# Binder replacements against an Asanoa GNAT acetyltransferase

The target is an acetyltransferase (GNAT) family protein from Asanoa.

Target sequence: MSEAATDSAAIRLASRADASAVSATLVESFLVSAVGDWLIPDIAARRAVYERCFATIVDHALRHGVIHTTADRAAVAVWYPMMGPAVDDPDHDARLAEAAGDYFDRFLLKLKVTAERHPTEPHHHLAFLGVQPSRQGTGLGTALLDAYHRVLDASGTPAFLEATNERNSRLYVRHGYRAAEPVYLPHGGPPMWPMWRDHAGACNEGAAG

Starting binder: SDDDIDEDELENMSFEELLELYKRKKLSAKDIAAIFLLAARKSGMPSTEIVKKFHEESGGSFFLILYF

Predicted structure:
Amino acid sequence: MSEAATDSAAIRLASRADASAVSATLVESFLVSAVGDWLIPDIAARRAVYERCFATIVDHALRHGVIHTTADRAAVAVWYPMMGPAVDDPDHDARLAEAAGDYFDRFLLKLKVTAERHPTEPHHHLAFLGVQPSRQGTGLGTALLDAYHRVLDASGTPAFLEATNERNSRLYVRHGYRAAEPVYLPHGGPPMWPMWRDHAGACNEGAAG
Amino acid sequence: SDDDIDEDELENMSFEELLELYKRKKLSAKDIAAIFLLAARKSGMPSTEIVKKFHEESGGSFFLILYF
């Protein structure tokens, strides 16, 4: 009902034309967070770094991932199919390191911790789910998850993410994700919850045979 | 993964040994992050410069996914 209340709630694939708006939505949606406080304590510096990093990430995901958004770009999901060997993109690592600048060591520390818990089975990874602060709590996160999960369920594909707060963790549980034990960022950092979702119908294994 | 390199082993490697390890190209993202951090610490170079140097020396590339 609420997902179909306006045309702006319809979920669509983002294109290059959306890059600026999608990046801006991700910056605003992730700006105030415990992970952000740990990565870059100064909020003005955090905004500048996030603007560069999300621009770089969106450019990369437009080439190698899947970005879903609403017509007005108020909500964004960035997905990566982790179905086989990673696709080479030699400039991306260097661009991201340059975008992170003086804070790149904290990004590497976060990667080290999260990569340890990243599954090796084929899956799709939800790297970012962001909704503009003024639009949060209006069903856009649910709409993004529903749209992509229909695709995954049709192909029998599991999903993985790291939840960074308890509110989003509860959203993901409602969508079939199960949380593992939290992983803490070092040096007094906050928890993150690795979460796995089997596709709908996983408990009926063997039906294809 | 269970095939990841022991962190104590990495910490005992020289800068040159870390570079040679990176060139093997069968490293997990966890191991690559650890190698970049250790190489920066051992050399005094910023980690952003380590990424450039290791790519140049290896003749290859690696995909990093930073999770916010």

All structures and outcomes here are computed predictions about the interface, not measurements.

## Ala33Ile, Phe36Tyr, Ser61Ala and Leu66Met

In the starting binder, the first parent, Ala33 and Phe36 share target Leu108, Ser61 touches target Pro90, and Leu66 meets target Leu96 and Phe107. This variant is predicted to impair binding severely. Met66 adds target Ile57 and Leu111, but binder Leu37 loses target Asp105 and Leu109. Extra bulk at 33 or 36 may unseat their helix.

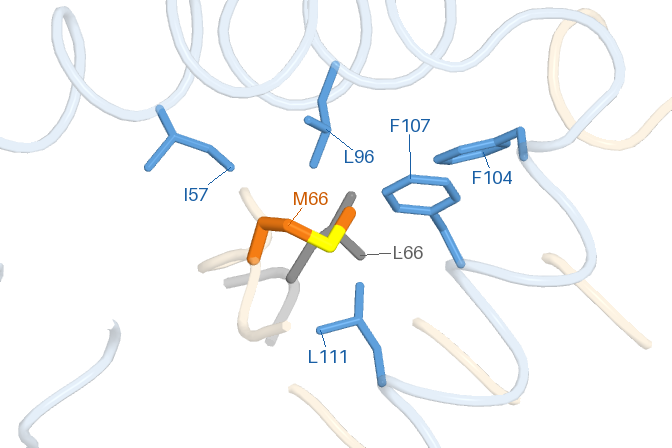
Leu66Met beside target Leu96 and Phe107, with the old side chain gray, the new one orange and target residues blue. In every panel, a dashed line is a polar contact in that particular model; only those that persist from model to model count as bonds in the text.

## Glu7Asp, Phe63Val and Tyr67Phe

Glu7 pairs with target Lys112, Phe63 lies against target His60 and His92, and Tyr67 meets target Lys110, Thr114 and His125. Expected affinity is essentially unchanged, and the parent stays. Asp7 keeps the salt bridge while Val63 and Phe67 only graze the target, suggesting the original rings contribute little.

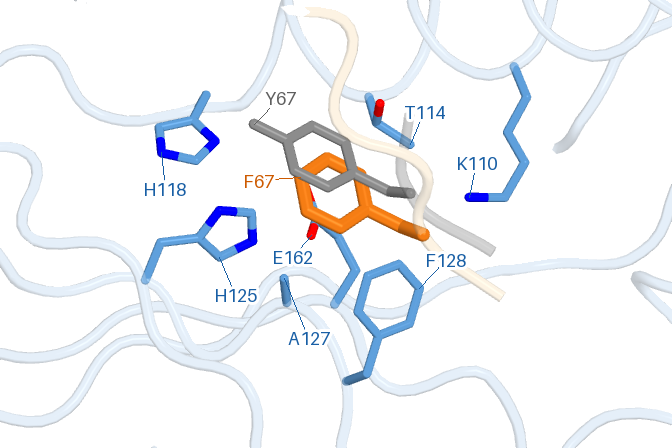
Tyr67Phe near target Lys110, Thr114 and His125.

## Glu7Thr, Ala34Asp, Leu37Ile and Phe63Asp

Glu7 and, faintly, Ala34 reach target Lys112; Leu37 covers target Asp105, Leu108 and Leu109; Phe63 meets target histidines. The modelled interface deteriorates sharply. Asp34 takes over the salt bridge and Asp63 hydrogen-bonds to target His60, but Ile37 retains only Leu108. The polar gains may not repay the lost packing.

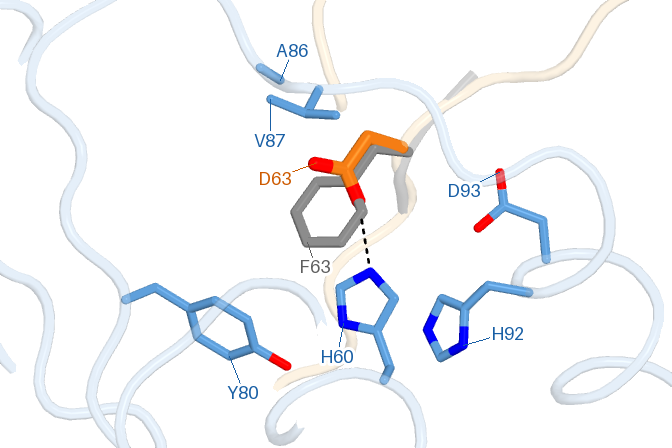
Phe63Asp near target His60 and Ala86.

## Ala29Met, Phe36Asn and Tyr67Glu

Ala29 brushes target Leu111, Phe36 rests on target Leu108, and Tyr67's backbone bonds to target Lys110. The replacements are expected to reduce affinity. Met29 gains packing on Leu111, and Glu67 forms a salt bridge with Lys110, though near target Glu162's like charge. Small, polar Asn36 nearly abandons Leu108, a plausible cost.

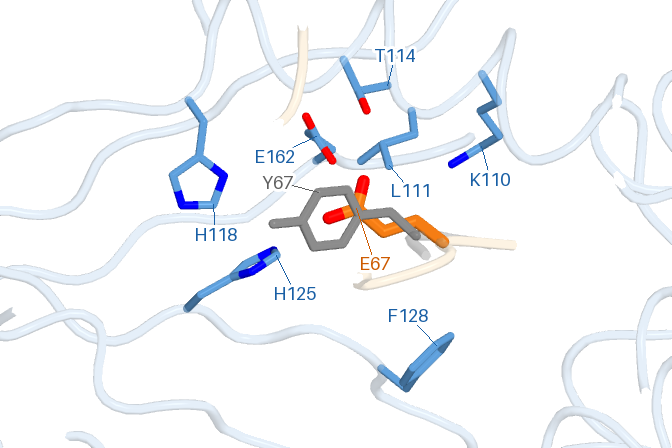
Tyr67Glu among target Lys110, His125 and Glu162.

## Ala29Ser, Lys30Ile, Thr48Ser and Val51Ile

Ala29 skims target Leu111, Lys30 pairs with target Glu116, and Thr48 and Val51 share target Phe104. Predicted binding is greatly impaired. Ile30 cannot form the salt bridge, and neither Ser48 nor Ile51 packs against Phe104. The larger residue at 51 may hold its helix off that ring.

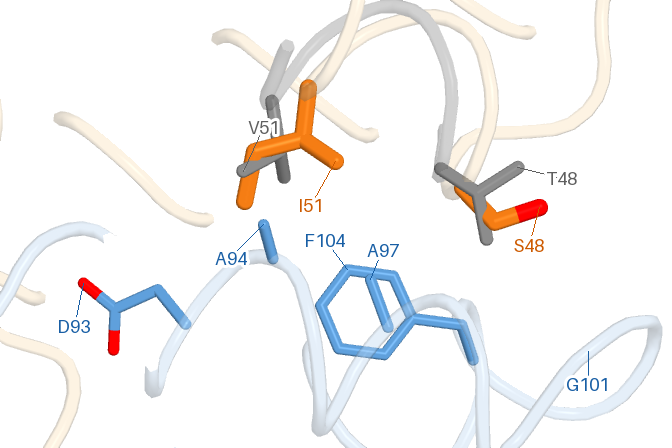
Val51Ile and Thr48Ser near target Asp93, Ala97 and Phe104.

## Ser61Phe, Phe63Arg, Tyr67Lys and Phe68Leu

Ser61 touches target Pro90, Phe63 target His60, and Tyr67 target Lys110, while Phe68 fills a largely aromatic pocket of target Tyr50, Cys53, Phe54, Ile57, Phe107 and Phe128. The modelled interface deteriorates. Leu68 keeps most of the pocket, and Lys67 trades the Lys110 backbone bond for a salt bridge with target Glu162. Phe61 and Arg63 leave their original partners, so the cost may be spread along the tail.

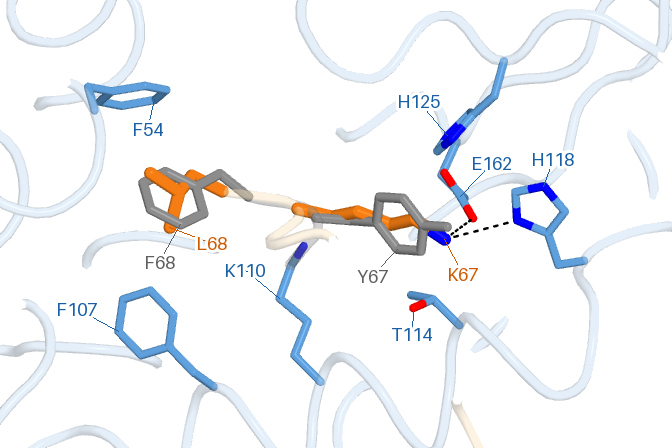
Phe68Leu and Tyr67Lys near target Phe54, Phe107 and Glu162.

## Ala29Glu, Leu37Thr, Leu64Arg and Phe68Leu

Ala29 borders target Leu111, Leu37 covers target Leu108, Leu64 meets target Asp93 and Leu111, and Phe68 occupies the pocket. A steep drop in affinity is expected. The binder cannot be placed reliably, so contacts offer no explanation, although polar replacements beside target leucines are plausible liabilities.

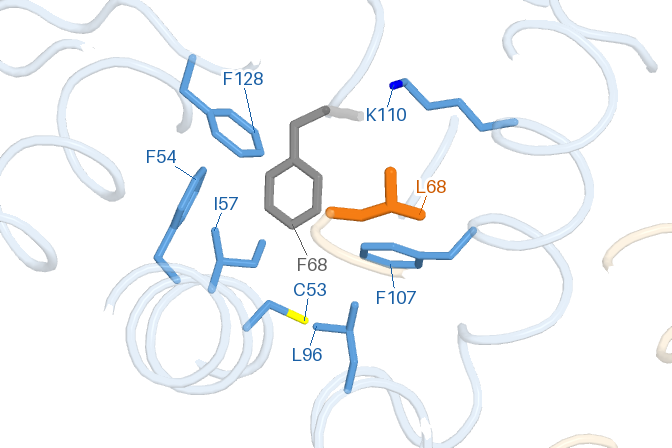
Phe68Leu, overlaid on the parent's pose, near target Phe54 and Phe107.

## His55Ile, Phe62Gln, Phe63Leu and Phe68Gln

His55 and, lightly, Phe62 touch target Asp93; Phe63 meets target His60, and Phe68 sits in the pocket. Predicted binding is about level with the parent, which is retained. Gln68 finds no lasting partner, and the other replacements only skim the surface. The contacts do not explain why vacating the pocket is tolerated.

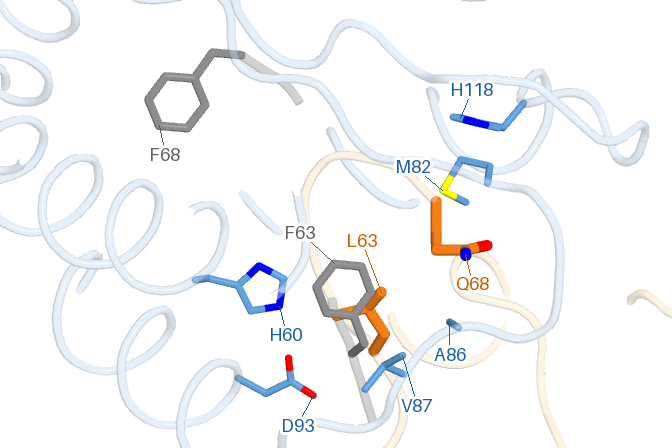
Phe68Gln and Phe63Leu near target His60, Ala86 and His118, with the parent overlaid on the variant's pose.

## His55Glu, Ser61Tyr, Leu64His and Phe68Tyr

His55 and Leu64 lean on target Asp93, Ser61 on target Pro90, and Phe68 on the pocket walls. This combination is predicted to impair binding. His64 loses the backbone bond to Asp93, Tyr68 largely leaves the pocket, and Glu55 and Tyr61 scarcely reach Pro90. An acid may also suit position 55 poorly, given nearby Asp93.

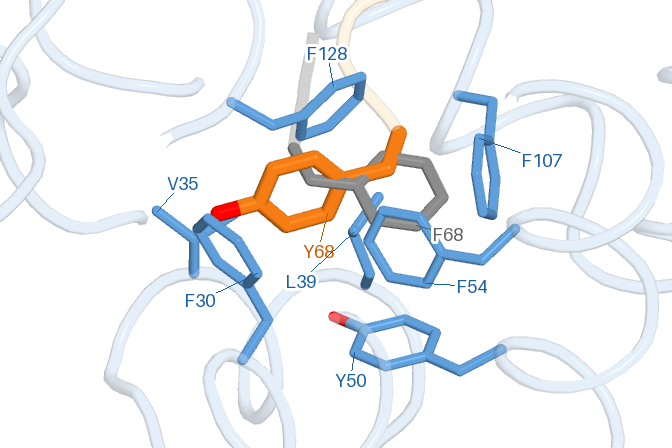
Phe68Tyr near target Tyr50, Phe54 and Phe128.

## Ala33Leu, Ala34Gly, His55Tyr and Phe68Met

Ala33 nestles among target Leu108, Leu111 and Lys112, with Ala34 at the edge; His55 touches target Asp93 and Phe68 the pocket. Modelled affinity falls drastically, and no dependable pose emerges. Leucine may crowd position 33 and glycine may loosen the helix, but neither effect is isolated.

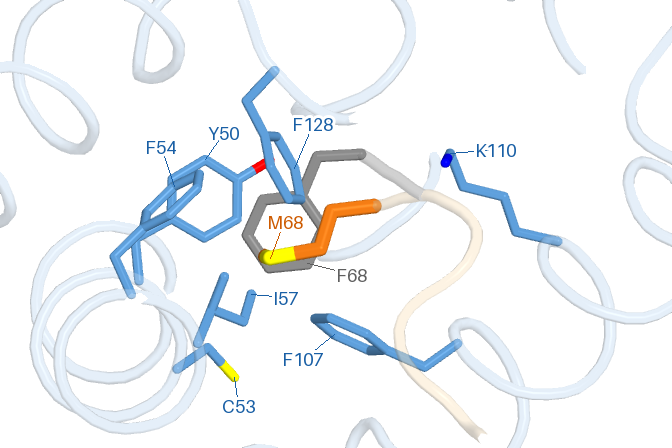
Phe68Met near target Tyr50, Phe54 and Phe107.

## Phe36Gln, Leu37Phe and Leu64Val

Phe36 and Leu37 cover target Leu108, while Leu64 contacts target Asp93 and Leu111. The variant is expected to reduce affinity greatly. Its placement is too uncertain to read contacts from; changing polarity at 36 and shape at 37 and 64 could disrupt the hydrophobic fit.

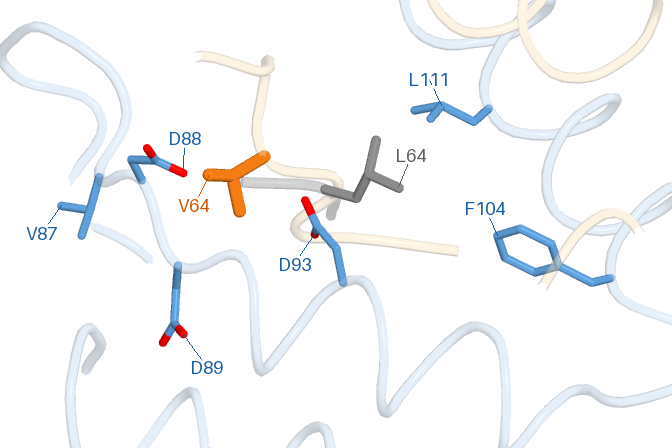
Leu64Val near target Asp93 and Leu111.

## Thr48Ser, Val51Ala, His55Ile and Tyr67Asp

Thr48 meets target Ala97, Gly101 and Phe104, Val51 and His55 share target Asp93, and Tyr67 bonds to target Lys110. The modelled interface improves, and this variant becomes the parent.

Ser48 keeps its partners, Ala51 retains Phe104, and Ile55 spreads over target Pro90, Asp93 and Ala94. Asp67 preserves the backbone bond despite nearby target Glu162. Smaller side chains may let the helix settle closer, as binder Ser47 now also bonds to the backbone of target Asp105. Ser48 and Ile55 each appeared earlier without a gain, so their value may depend on context.

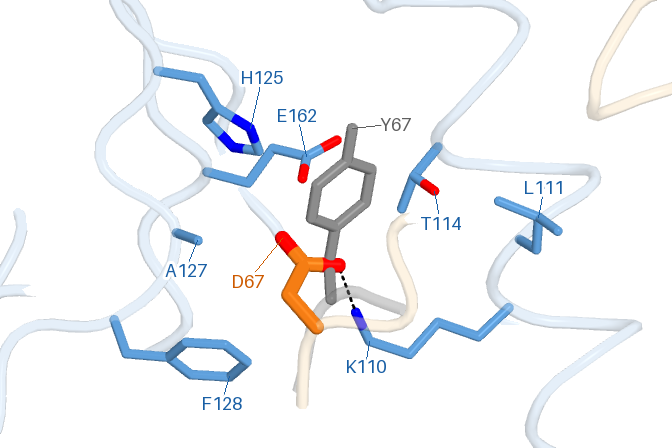
Tyr67Asp near target Lys110 and Glu162.

## Ala34Ile, Glu56Lys and Gly60Ser

Ala34 now rests on target Lys112, Glu56 has no regular partner, and Gly60 grazes target Pro90. These replacements are expected to enhance affinity, and all pass into the new parent.

Ile34 offers Lys112's aliphatic stem more surface, while Lys56 and Ser60 make little or no contact. Binder Ser61 gains a hydrogen bond to target Asp93, and binder Lys52 reaches target Ala94. The benefit may be partly indirect, through loop shape or added positive charge near an acidic stretch.

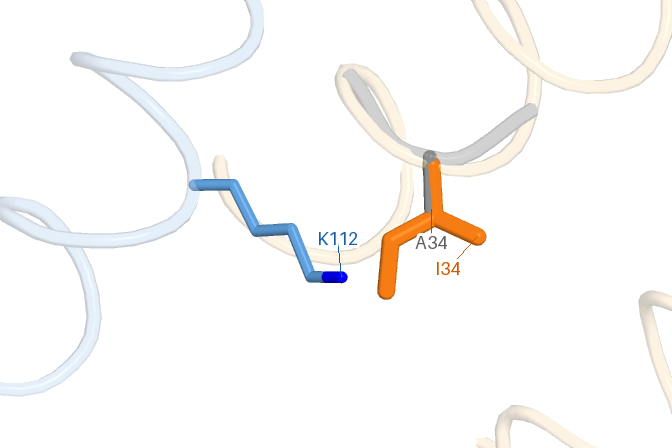
Ala34Ile beside target Lys112.

## Phe15Tyr, Asp67Tyr and Phe68Gln

Phe15 has no stable target contact, Asp67 bonds to target Lys110, and Phe68 fills the pocket. Predicted binding hardly moves, so the parent stands. Tyr15 stays off the interface, Tyr67 keeps the bond and meets target His125 and Glu162, and Gln68 touches target Phe30 and Phe128. Again, the terminal ring appears replaceable.

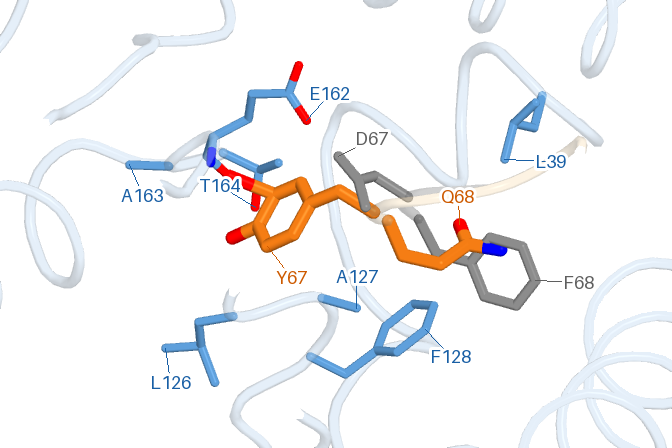
Phe68Gln and Asp67Tyr near target Phe128 and Glu162.

## Phe36Trp, Leu37Gly, Gly59Asp and Leu66Ile

Phe36 and Leu37 share target Leu108, Gly59 brushes target Pro90, and Leu66 meets target Leu96 and Phe107. The modelled interface deteriorates substantially. Trp36 adds target Phe104, Ile66 keeps its partners, and Asp59 finds none. Gly37 gives up nearly all of leucine's packing and may destabilize the helix, making it a likely contributor.

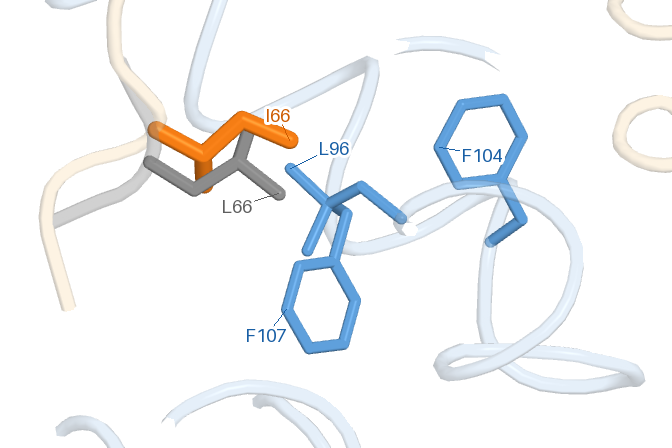
Leu66Ile beside target Leu96 and Phe107.

## Lys30Ile, Phe36Ala and Asp67Leu

Lys30 pairs with target Glu116, Phe36 covers target Leu108, and Asp67 bonds to target Lys110. Binding is predicted to be much weaker. Ala36 still touches Leu108, but the salt bridges from binder positions 30 and 7 disappear. Leu67 turns to target Leu96 and Phe107, displacing binder Leu66 from Leu96, which suggests the tail slips out of register.

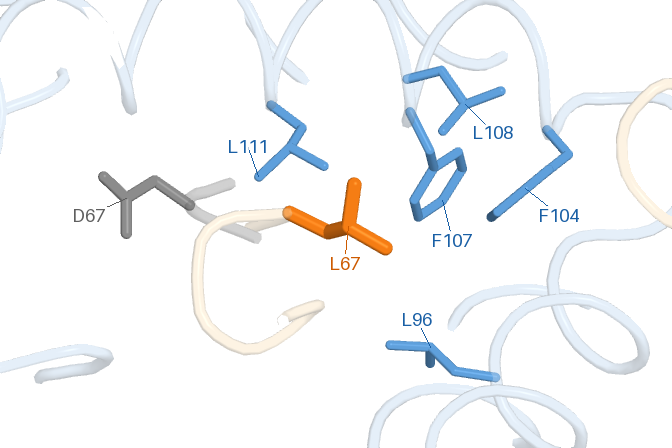
Asp67Leu near target Leu96 and Phe107, with the parent overlaid on the variant's pose.

## Glu7Ile, Ala33Arg, Ile34Phe and Leu64Asn

Glu7, Ala33 and Ile34 surround target Lys112, and Leu64's backbone bonds to target Asp93. Expected affinity drops sharply, with no trustworthy pose. Removing an acid and adding a bulky cation beside Lys112 could cause both repulsion and crowding.

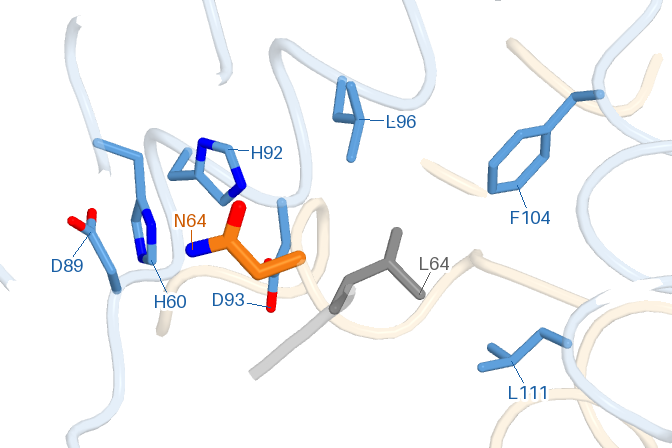
Leu64Asn, overlaid on the parent's pose, near target Asp93 and Leu111.

## The resulting design and the target's preferences

The best design carries Ala34Ile, Thr48Ser, Val51Ala, His55Ile, Glu56Lys, Gly60Ser and Tyr67Asp. Its interface is modelled with confidence, and it is predicted to bind better than the start.

Final binder: SDDDIDEDELENMSFEELLELYKRKKLSAKDIAIIFLLAARKSGMPSSEIAKKFIKESGSSFFLILDF

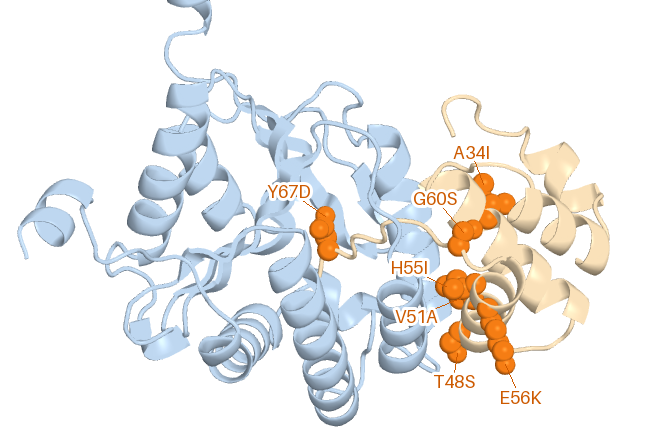
The whole final complex, with the target pale blue, the binder pale orange and side chains that differ from the start as orange spheres.

Because replacements always come in groups, preferences at single positions are inferences. Against the target helix bearing Leu108, Leu111 and Lys112, the predictions favor small Ala29 and Ala33, with hydrophobic Ile34, Phe36 and Leu37. An acid at binder position 7 and Lys30 complement target Lys112 and Glu116. On the binder's next helix, they favor small Ser48 and Ala51 against target Phe104, and Ile55 over target Pro90 and Ala94.

In the tail, the predictions favor Ser61 and Leu64 bonding to target Asp93, Leu66 against target Leu96 and Phe107, and a backbone bond from Asp67 or Tyr67 to target Lys110. Position 63 tolerates smaller hydrophobic residues, and Phe68 can give way to glutamine despite its extensive packing. The changes to avoid are those seen only in poorer variants: enlarging 33 or 61, replacing 36, 37, 64 or 66, removing the charge at 7 or 30, and adding one at 63.